A tryptophan in a surface loop is the most distinctive residue of this site on an L,D-transpeptidase catalytic domain-containing protein from Pseudomonadota. The rest of the site is also mostly loop, with a few residues from strands and a helix. The binder is a nanobody (VHH), and both chains are numbered sequentially, without an antibody numbering scheme.

Target sequence: MGPPPHLTPPTLDLSRPAERLVIDKSERRLTVFQDADARASFPIALGFTPEGDKQREGDGKTPEGLFHINRRNGASAYHLSLGIDYPQPDDVARARAAGVSPGGDIFIHGQPNSIGARITLAHDWTAGCIAVSNAVIEDLWQIVAIGTPVEIRP

Starting nanobody: QLQLVESGGGLVQPGGSLRLSCEASGFIFSGNFFAWYRQAPGKQRELVAFINIGGYADYADSVKGRFTISRDNAKNTVYLQMNSLRPEDTAIYYCAKFDFESDKRIKVYWGKGTPVTVSS

A model of the two together, with the target as the first chain:
Amino acid sequence: MGPPPHLTPPTLDLSRPAERLVIDKSERRLTVFQDADARASFPIALGFTPEGDKQREGDGKTPEGLFHINRRNGASAYHLSLGIDYPQPDDVARARAAGVSPGGDIFIHGQPNSIGARITLAHDWTAGCIAVSNAVIEDLWQIVAIGTPVEIRP
Amino acid sequence: QLQLVESGGGLVQPGGSLRLSCEASGFIFSGNFFAWYRQAPGKQRELVAFINIGGYADYADSVKGRFTISRDNAKNTVYLQMNSLRPEDTAIYYCAKFDFESDKRIKVYWGKGTPVTVSS
């Protein structure tokens, strides 16, 4: 069950920063928190083989854990992209022990520029990134800064 | 060399059905994403349907419930079943292959197209 809805604000406050983002992989939801309240929740698509934590480059999995936004790309092939700091030391150590690359370049991003502005691909299609509608990534772009925590739950 | 060859277009009455096929060669089919686009005279090319590696589909609102994209990995073929056709579905239909080389880059390969005319 996601956060309680008793503080159910109808929309994001685009004049104030996001405090943190929570991605619930099993529910396919991204929730934005502002002032400790869950302000809005949005559908997401994940990597094309989404079950379980990402172990290696090319496995099609979206990583799990606590991350932080460390990159912003306004010239993205997916409209706009906000990058997280995967891989972290534990991910690197696990991949090294297995003799593989942990991968990287994991973003929260919009839709492919090549499909038109109004289409949202709703089913898991990325290589491990978290995809949202173009409208949602535009809102996140405005309120999500470098350093914003991103928790990705199973 | 990479090829996408569409077939199955033609003239059909409103309310009728057509099944488009896209035969692919020159790459490993099962690891790829495919779509159907269409372009009506004087209009921009628009996405009709998209299918991921696992066979899950997404559709433009204008075709939901009438069109079905599917894939047969053994035959290297993508299909578009078009039912309840309307005059506004008249267009050249293109098969497309998406290569999501990274989350930063997309490459799209196009077939030559197959014309569909819906007219009484």

All structures and outcomes described here are computed predictions, assessed at the interface, and none is a measurement. Each candidate is made from the running best and compared with it.

## Candidate 1: K104N

With K104N in CDR3, the nanobody is far more likely to bind, by the model. The starting design cannot be placed reliably on the target, whereas the mutant takes a defined position in which its N104 hydrogen-bonds to target N73. A short, neutral amide can both donate and accept hydrogen bonds, and it may suit this polar spot better than a long, charged lysine. K104N is carried forward.

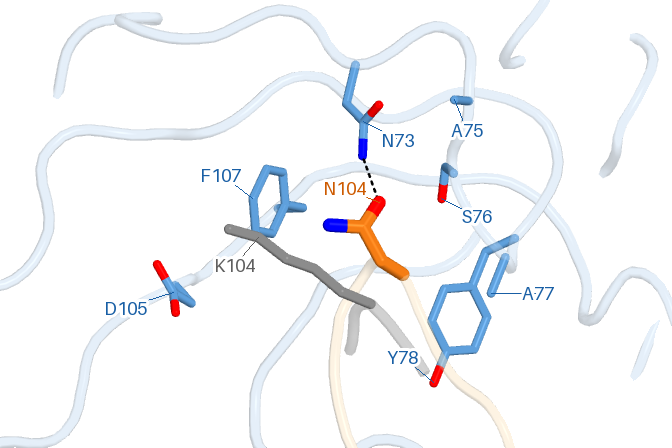
K104N is shown with the old side chain in gray, the new one in orange, and target residues including N73, S76, Y78 and F107 in blue. Only one of the repeated predictions is pictured each time, with dashes for its possible hydrogen bonds; the text follows the consensus of the predictions, so the two can differ.

## Candidate 2: Y56F/I106P

Y56F/I106P, which alters CDR2 and CDR3 together, scores far below the running best. Beforehand, binder Y56 rests against target H123, and binder I106 against target A77, Y78 and P112; afterwards, no dependable arrangement emerges. Phenylalanine removes only a hydroxyl, while proline restricts the backbone and removes its amide hydrogen. Distortion of CDR3 is therefore plausible, but neither mutation is tested alone, and both are dropped.

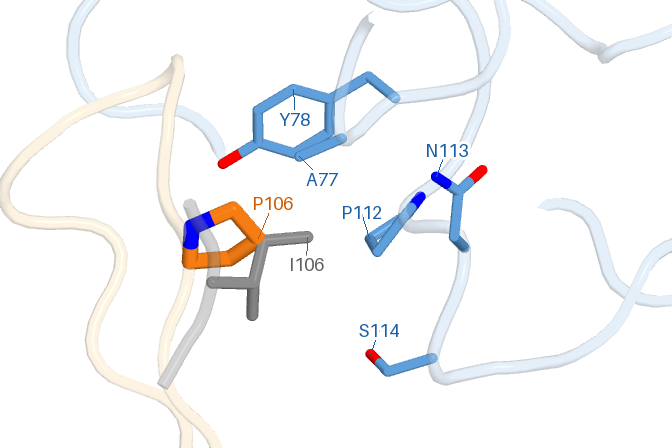
I106P is shown beside target A77, Y78 and P112.

## Candidate 3: D58Y

The CDR2 mutation D58Y is predicted to destabilize the complex greatly. Binder D58 lies against target L121 and A122 and forms hydrogen bonds to the A122 backbone and to H123. With tyrosine, the nanobody's position becomes uncertain. A bulky phenol probably cannot reproduce the bonding geometry of a compact carboxylate, and D58 stays.

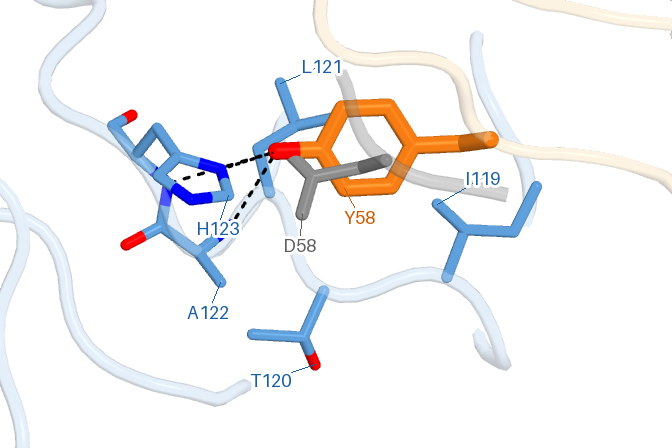
D58Y is shown with the target loop from I119 to H123.

## Candidate 4: A57R

A57R, also in CDR2, ranks far lower than the running best. Binder A57 hydrogen-bonds to target H123 through its backbone, and the arginine variant has no well-defined binding mode. Since the original bond does not involve the side chain, the effect may be indirect, with added bulk or charge disturbing this stretch of the nanobody. The mutation is discarded.

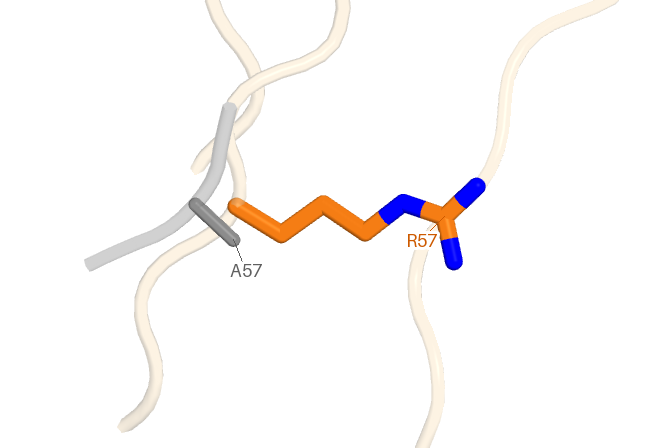
A57R is shown with no target residue near enough to draw.

## Candidate 5: F98Y

F98Y in CDR3 makes the nanobody less likely to bind, by the model. Both rings contact I115 in the target's helix, so the contacts alone do not explain the decline. One possibility is that the added hydroxyl gives up water near this nonpolar side chain without finding a hydrogen-bond partner. F98 is retained.

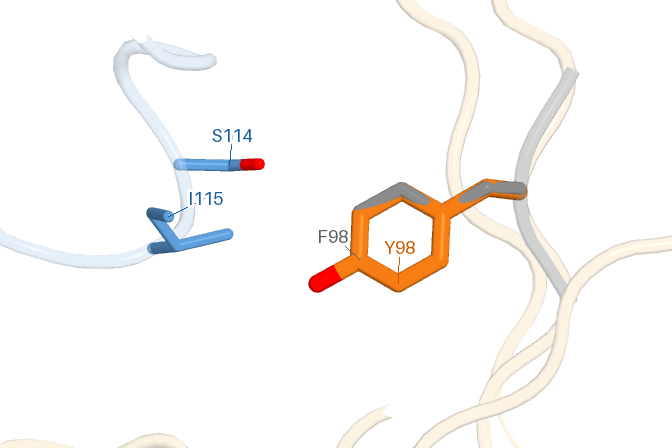
F98Y is shown next to target S114 and I115.

## Candidate 6: I106V

The CDR3 mutation I106V scores about level with the running best. Valine, one carbon smaller, keeps the contact with target Y78 but loses those with A77 and P112. Elsewhere, binder F50 loses its contact with target W125. These interactions appear dispensable in this setting, but their removal brings no gain, and the running best is unchanged.

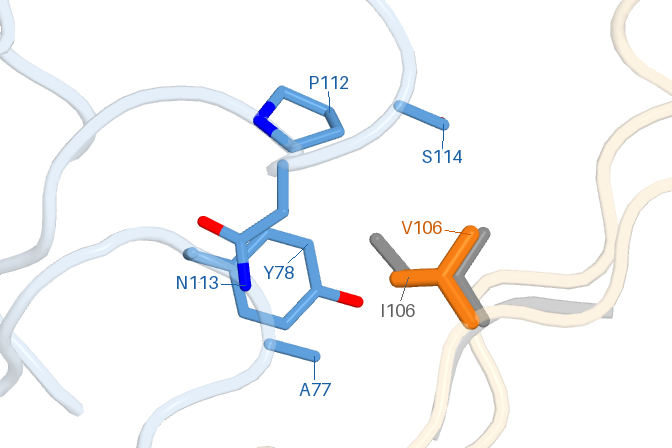
I106V is shown alongside target A77, Y78 and P112.

## Candidate 7: S102M

S102M in CDR3 ranks far lower and is not kept. Binder S102 only grazes target Y78, yet with methionine the model no longer settles on a complex. A small polar residue may be needed to preserve the shape of the loop or let it approach the target. A light contact does not necessarily mean that there is room for a larger side chain.

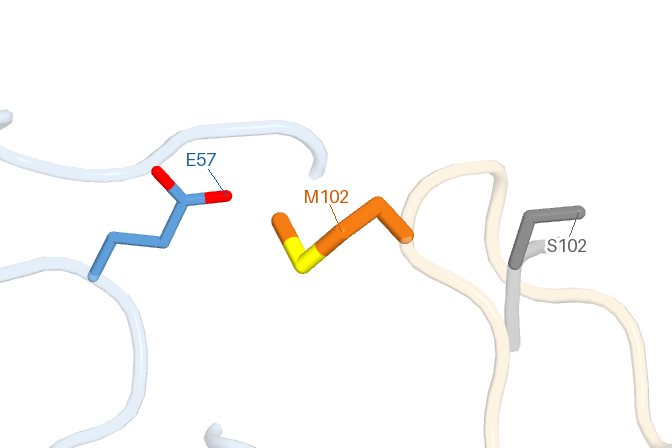
S102M is overlaid on the earlier design's pose, with target E57 drawn.

## Candidate 8: F33W/S102L

Pairing a CDR1 mutation with one in CDR3, F33W/S102L is predicted to destabilize the complex severely. In the running best, binder F33 sits against target F48 and W125, while binder S102 brushes target Y78. The double mutant cannot be positioned with confidence. Tryptophan may overfill the aromatic cluster, and leucine may pose the same difficulty as methionine, but their effects cannot be separated. Neither is adopted.

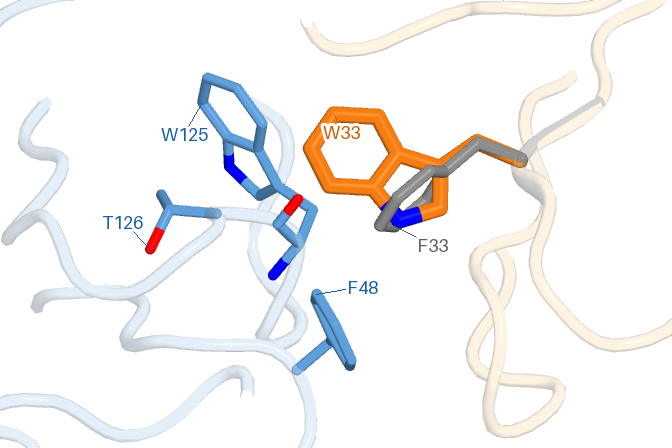
F33W is superimposed on the earlier design's pose near target F48, W125 and T126.

## Candidate 9: F100V/N104D

The CDR3 pair F100V/N104D scores far below the running best. Binder F100 had nestled among target Y78, P112 and W125, and binder N104 had bonded to target N73; the variant yields no reliable complex. Valine lacks the reach and flat face of a phenyl ring, while aspartate adds a charge and loses the amide's ability to donate a hydrogen bond. Either change could be responsible, and both are set aside.

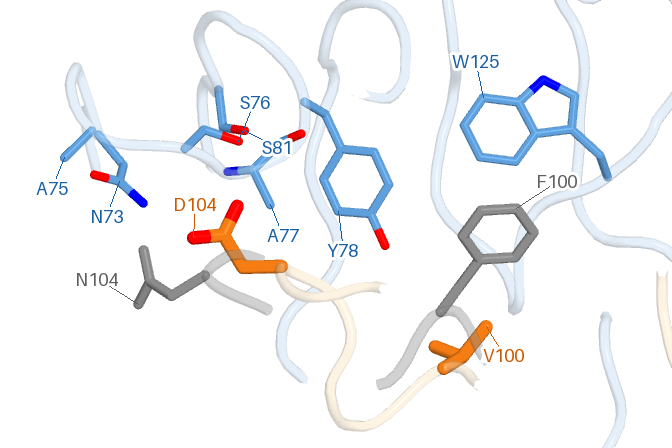
F100V/N104D is laid onto the earlier design's pose among target residues including N73, Y78 and W125.

## Candidate 10: A57G

A57G in CDR2 is predicted to stabilize the complex. The backbone hydrogen bond from this position to target H123 gives way to a glancing contact, so direct interactions do not account for the gain. Glycine permits backbone angles that other residues disfavor and may let its neighbors settle more comfortably. That reading also fits the poor result with arginine. A57G joins K104N in the running best.

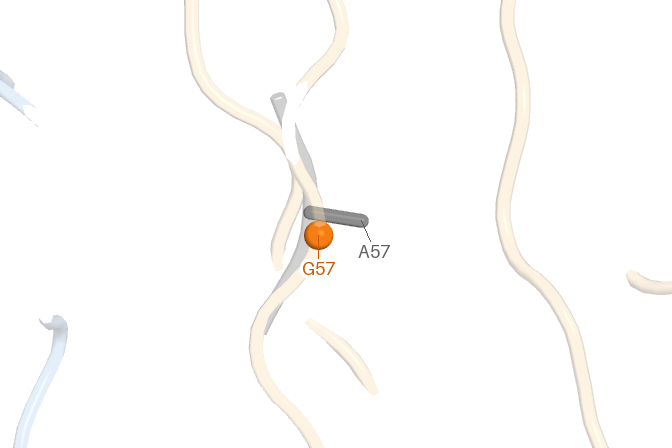
A57G is shown without target residues, as none lies close enough.

## Candidate 11: Y56N/I106V

Y56N/I106V, spanning CDR2 and CDR3, ranks higher than the running best. Binder N56 lies against target H123 as the tyrosine did, and binder V106 again keeps target Y78 while giving up A77 and P112. Neither position gains a contact that would explain the improvement. The neutral result for I106V alone points toward Y56N, but that comparison preceded A57G, so a combined effect remains possible. Both mutations are carried forward.

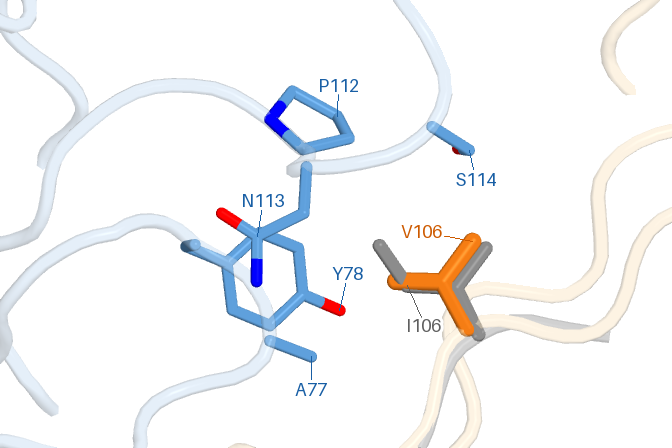
The I106V mutation of this pair is shown with target A77, Y78 and P112.

## Candidate 12: G54N

With G54N in CDR2, the nanobody is about as likely to bind as before, by the model. The glycine has no consistent partner, whereas asparagine forms a hydrogen bond to the backbone of target F48. Such a bond replaces bonds to water, which may be why it brings no net benefit. G54 remains.

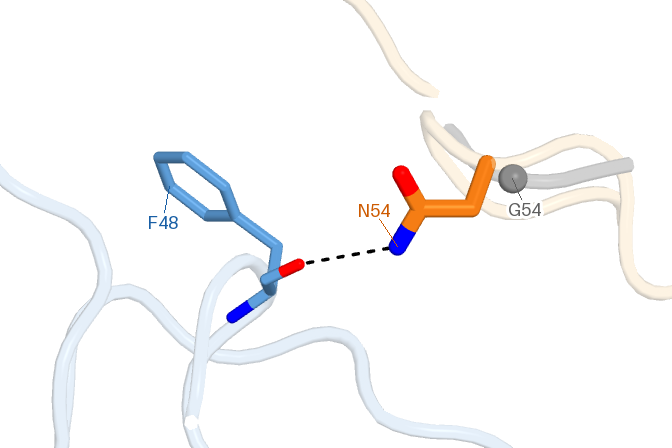
G54N is shown beside target F48.

## Candidate 13: N32S

N32S in CDR1 leaves the ranking essentially unchanged. Neither asparagine nor serine makes a lasting contact with the target, so this exchange of small polar residues presumably has little bearing on the interface. The running best keeps N32.

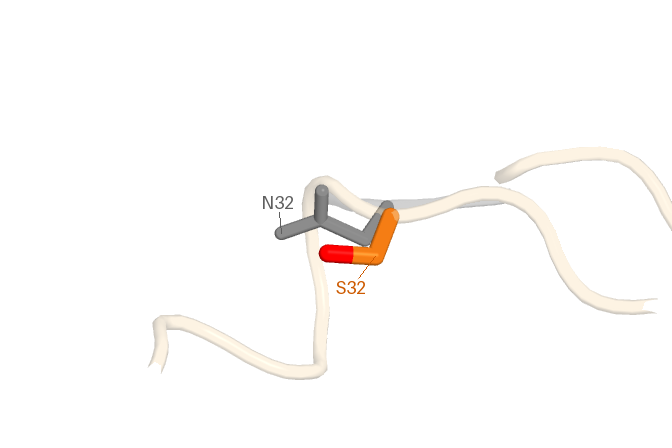
N32S is shown with no target residue in drawing range.

## Candidate 14: N56R

The CDR2 mutation N56R scores on a par with the running best and is not taken up. Arginine preserves the contact with target H123 and adds a hydrogen bond to it. The cost of ordering a long, flexible side chain may offset that bond. Binder position 56 thus appears to tolerate polar residues of quite different lengths.

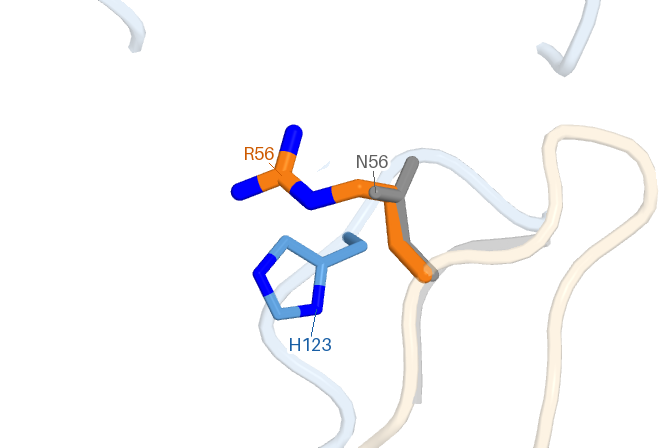
N56R is shown next to target H123.

## Candidate 15: N52Y

N52Y in CDR2 ranks about the same as the running best. The asparagine's hydrogen bond to the backbone of target D124 is replaced by tyrosine contacts with target L121, H123 and W125, plus hydrogen bonds to the A122 and H123 backbones. Elsewhere, binder Y37 gains a bond to the backbone of target I115, binder F50 meets that same residue, and binder F98 reaches target S114.

In exchange, binder F33 parts from target F48, and binder D58 no longer rests against target L121 and A122. The interface seems to rearrange around the ring, with gains and losses roughly cancelling. N52 is kept.

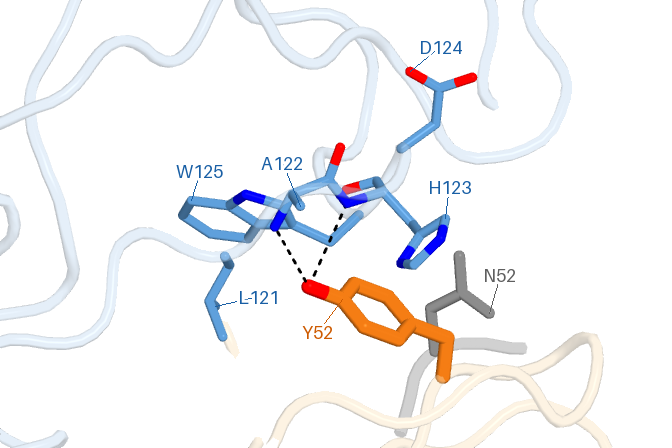
N52Y is shown with the target loop from L121 to W125.

## Candidate 16: N104T

N104T in CDR3 scores below the running best. The hydrogen bond to target N73 disappears, leaving only faint contacts with target N73, A75 and A77. Threonine is polar, but its shorter, branched side chain probably cannot bridge the gap. Together with the starting lysine, this suggests that the position needs a particular reach and bonding geometry. N104 stays.

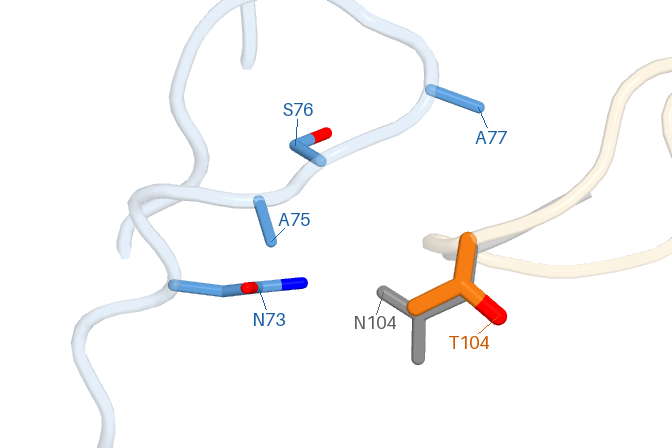
N104T is shown among target N73, A75, S76 and A77.

## The resulting design

The best design overall is candidate 11, which carries Y56N/A57G/K104N/I106V. It ranks far higher than the starting nanobody, and its interface is predicted with confidence.

Final nanobody: QLQLVESGGGLVQPGGSLRLSCEASGFIFSGNFFAWYRQAPGKQRELVAFINIGGNGDYADSVKGRFTISRDNAKNTVYLQMNSLRPEDTAIYYCAKFDFESDNRVKVYWGKGTPVTVSS

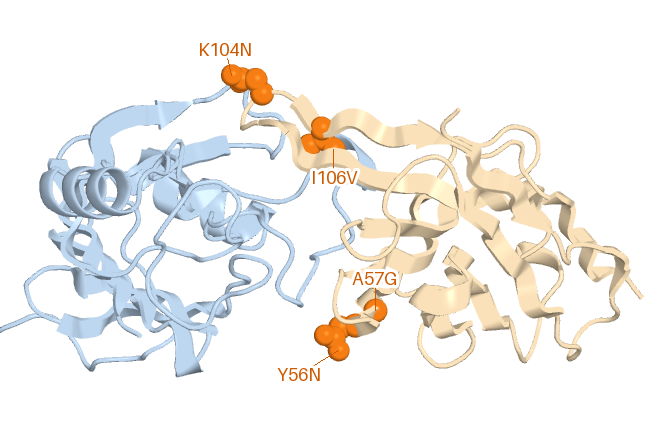
The whole final complex is shown with the target in pale blue, the binder in pale orange, and the side chains that differ from the start as orange spheres.

The predictions favor a binder that covers the target's nonpolar surface with aromatic rings. Binder F33, F50 and F100 all meet target W125 and extend respectively to target F48, to L121, and to Y78 and P112. Binder F98 and framework L47 cover target I115, while binder I53 adds to the contact with target F48. At binder position 106, either valine or isoleucine serves against target Y78.

Around these contacts, the modelled interface relies largely on short polar side chains. In CDR2, D58 bonds to target A122 and H123, and N52 to the backbone of target D124, although tyrosine does about as well there. In CDR3, N104 bonds to target N73, and the S102 backbone to target Y78. Binder D103, never varied here, forms a network with target N73, S76, A77 and S81.

The predictions further favor glycine at binder position 57 and accept asparagine or arginine at 56. They disfavor the larger residues tried at 57, 58 and 102, a hydroxyl on the ring at 98, and lysine or threonine at 104. Proline at 106, tryptophan at 33, valine at 100 and aspartate at 104 are suspect, though each appears only in a double mutant. Extra hydrogen bonds alone bring no predicted gain at 54 or 56; what the model favors is an intact aromatic patch bordered by compact polar residues that just reach their partners.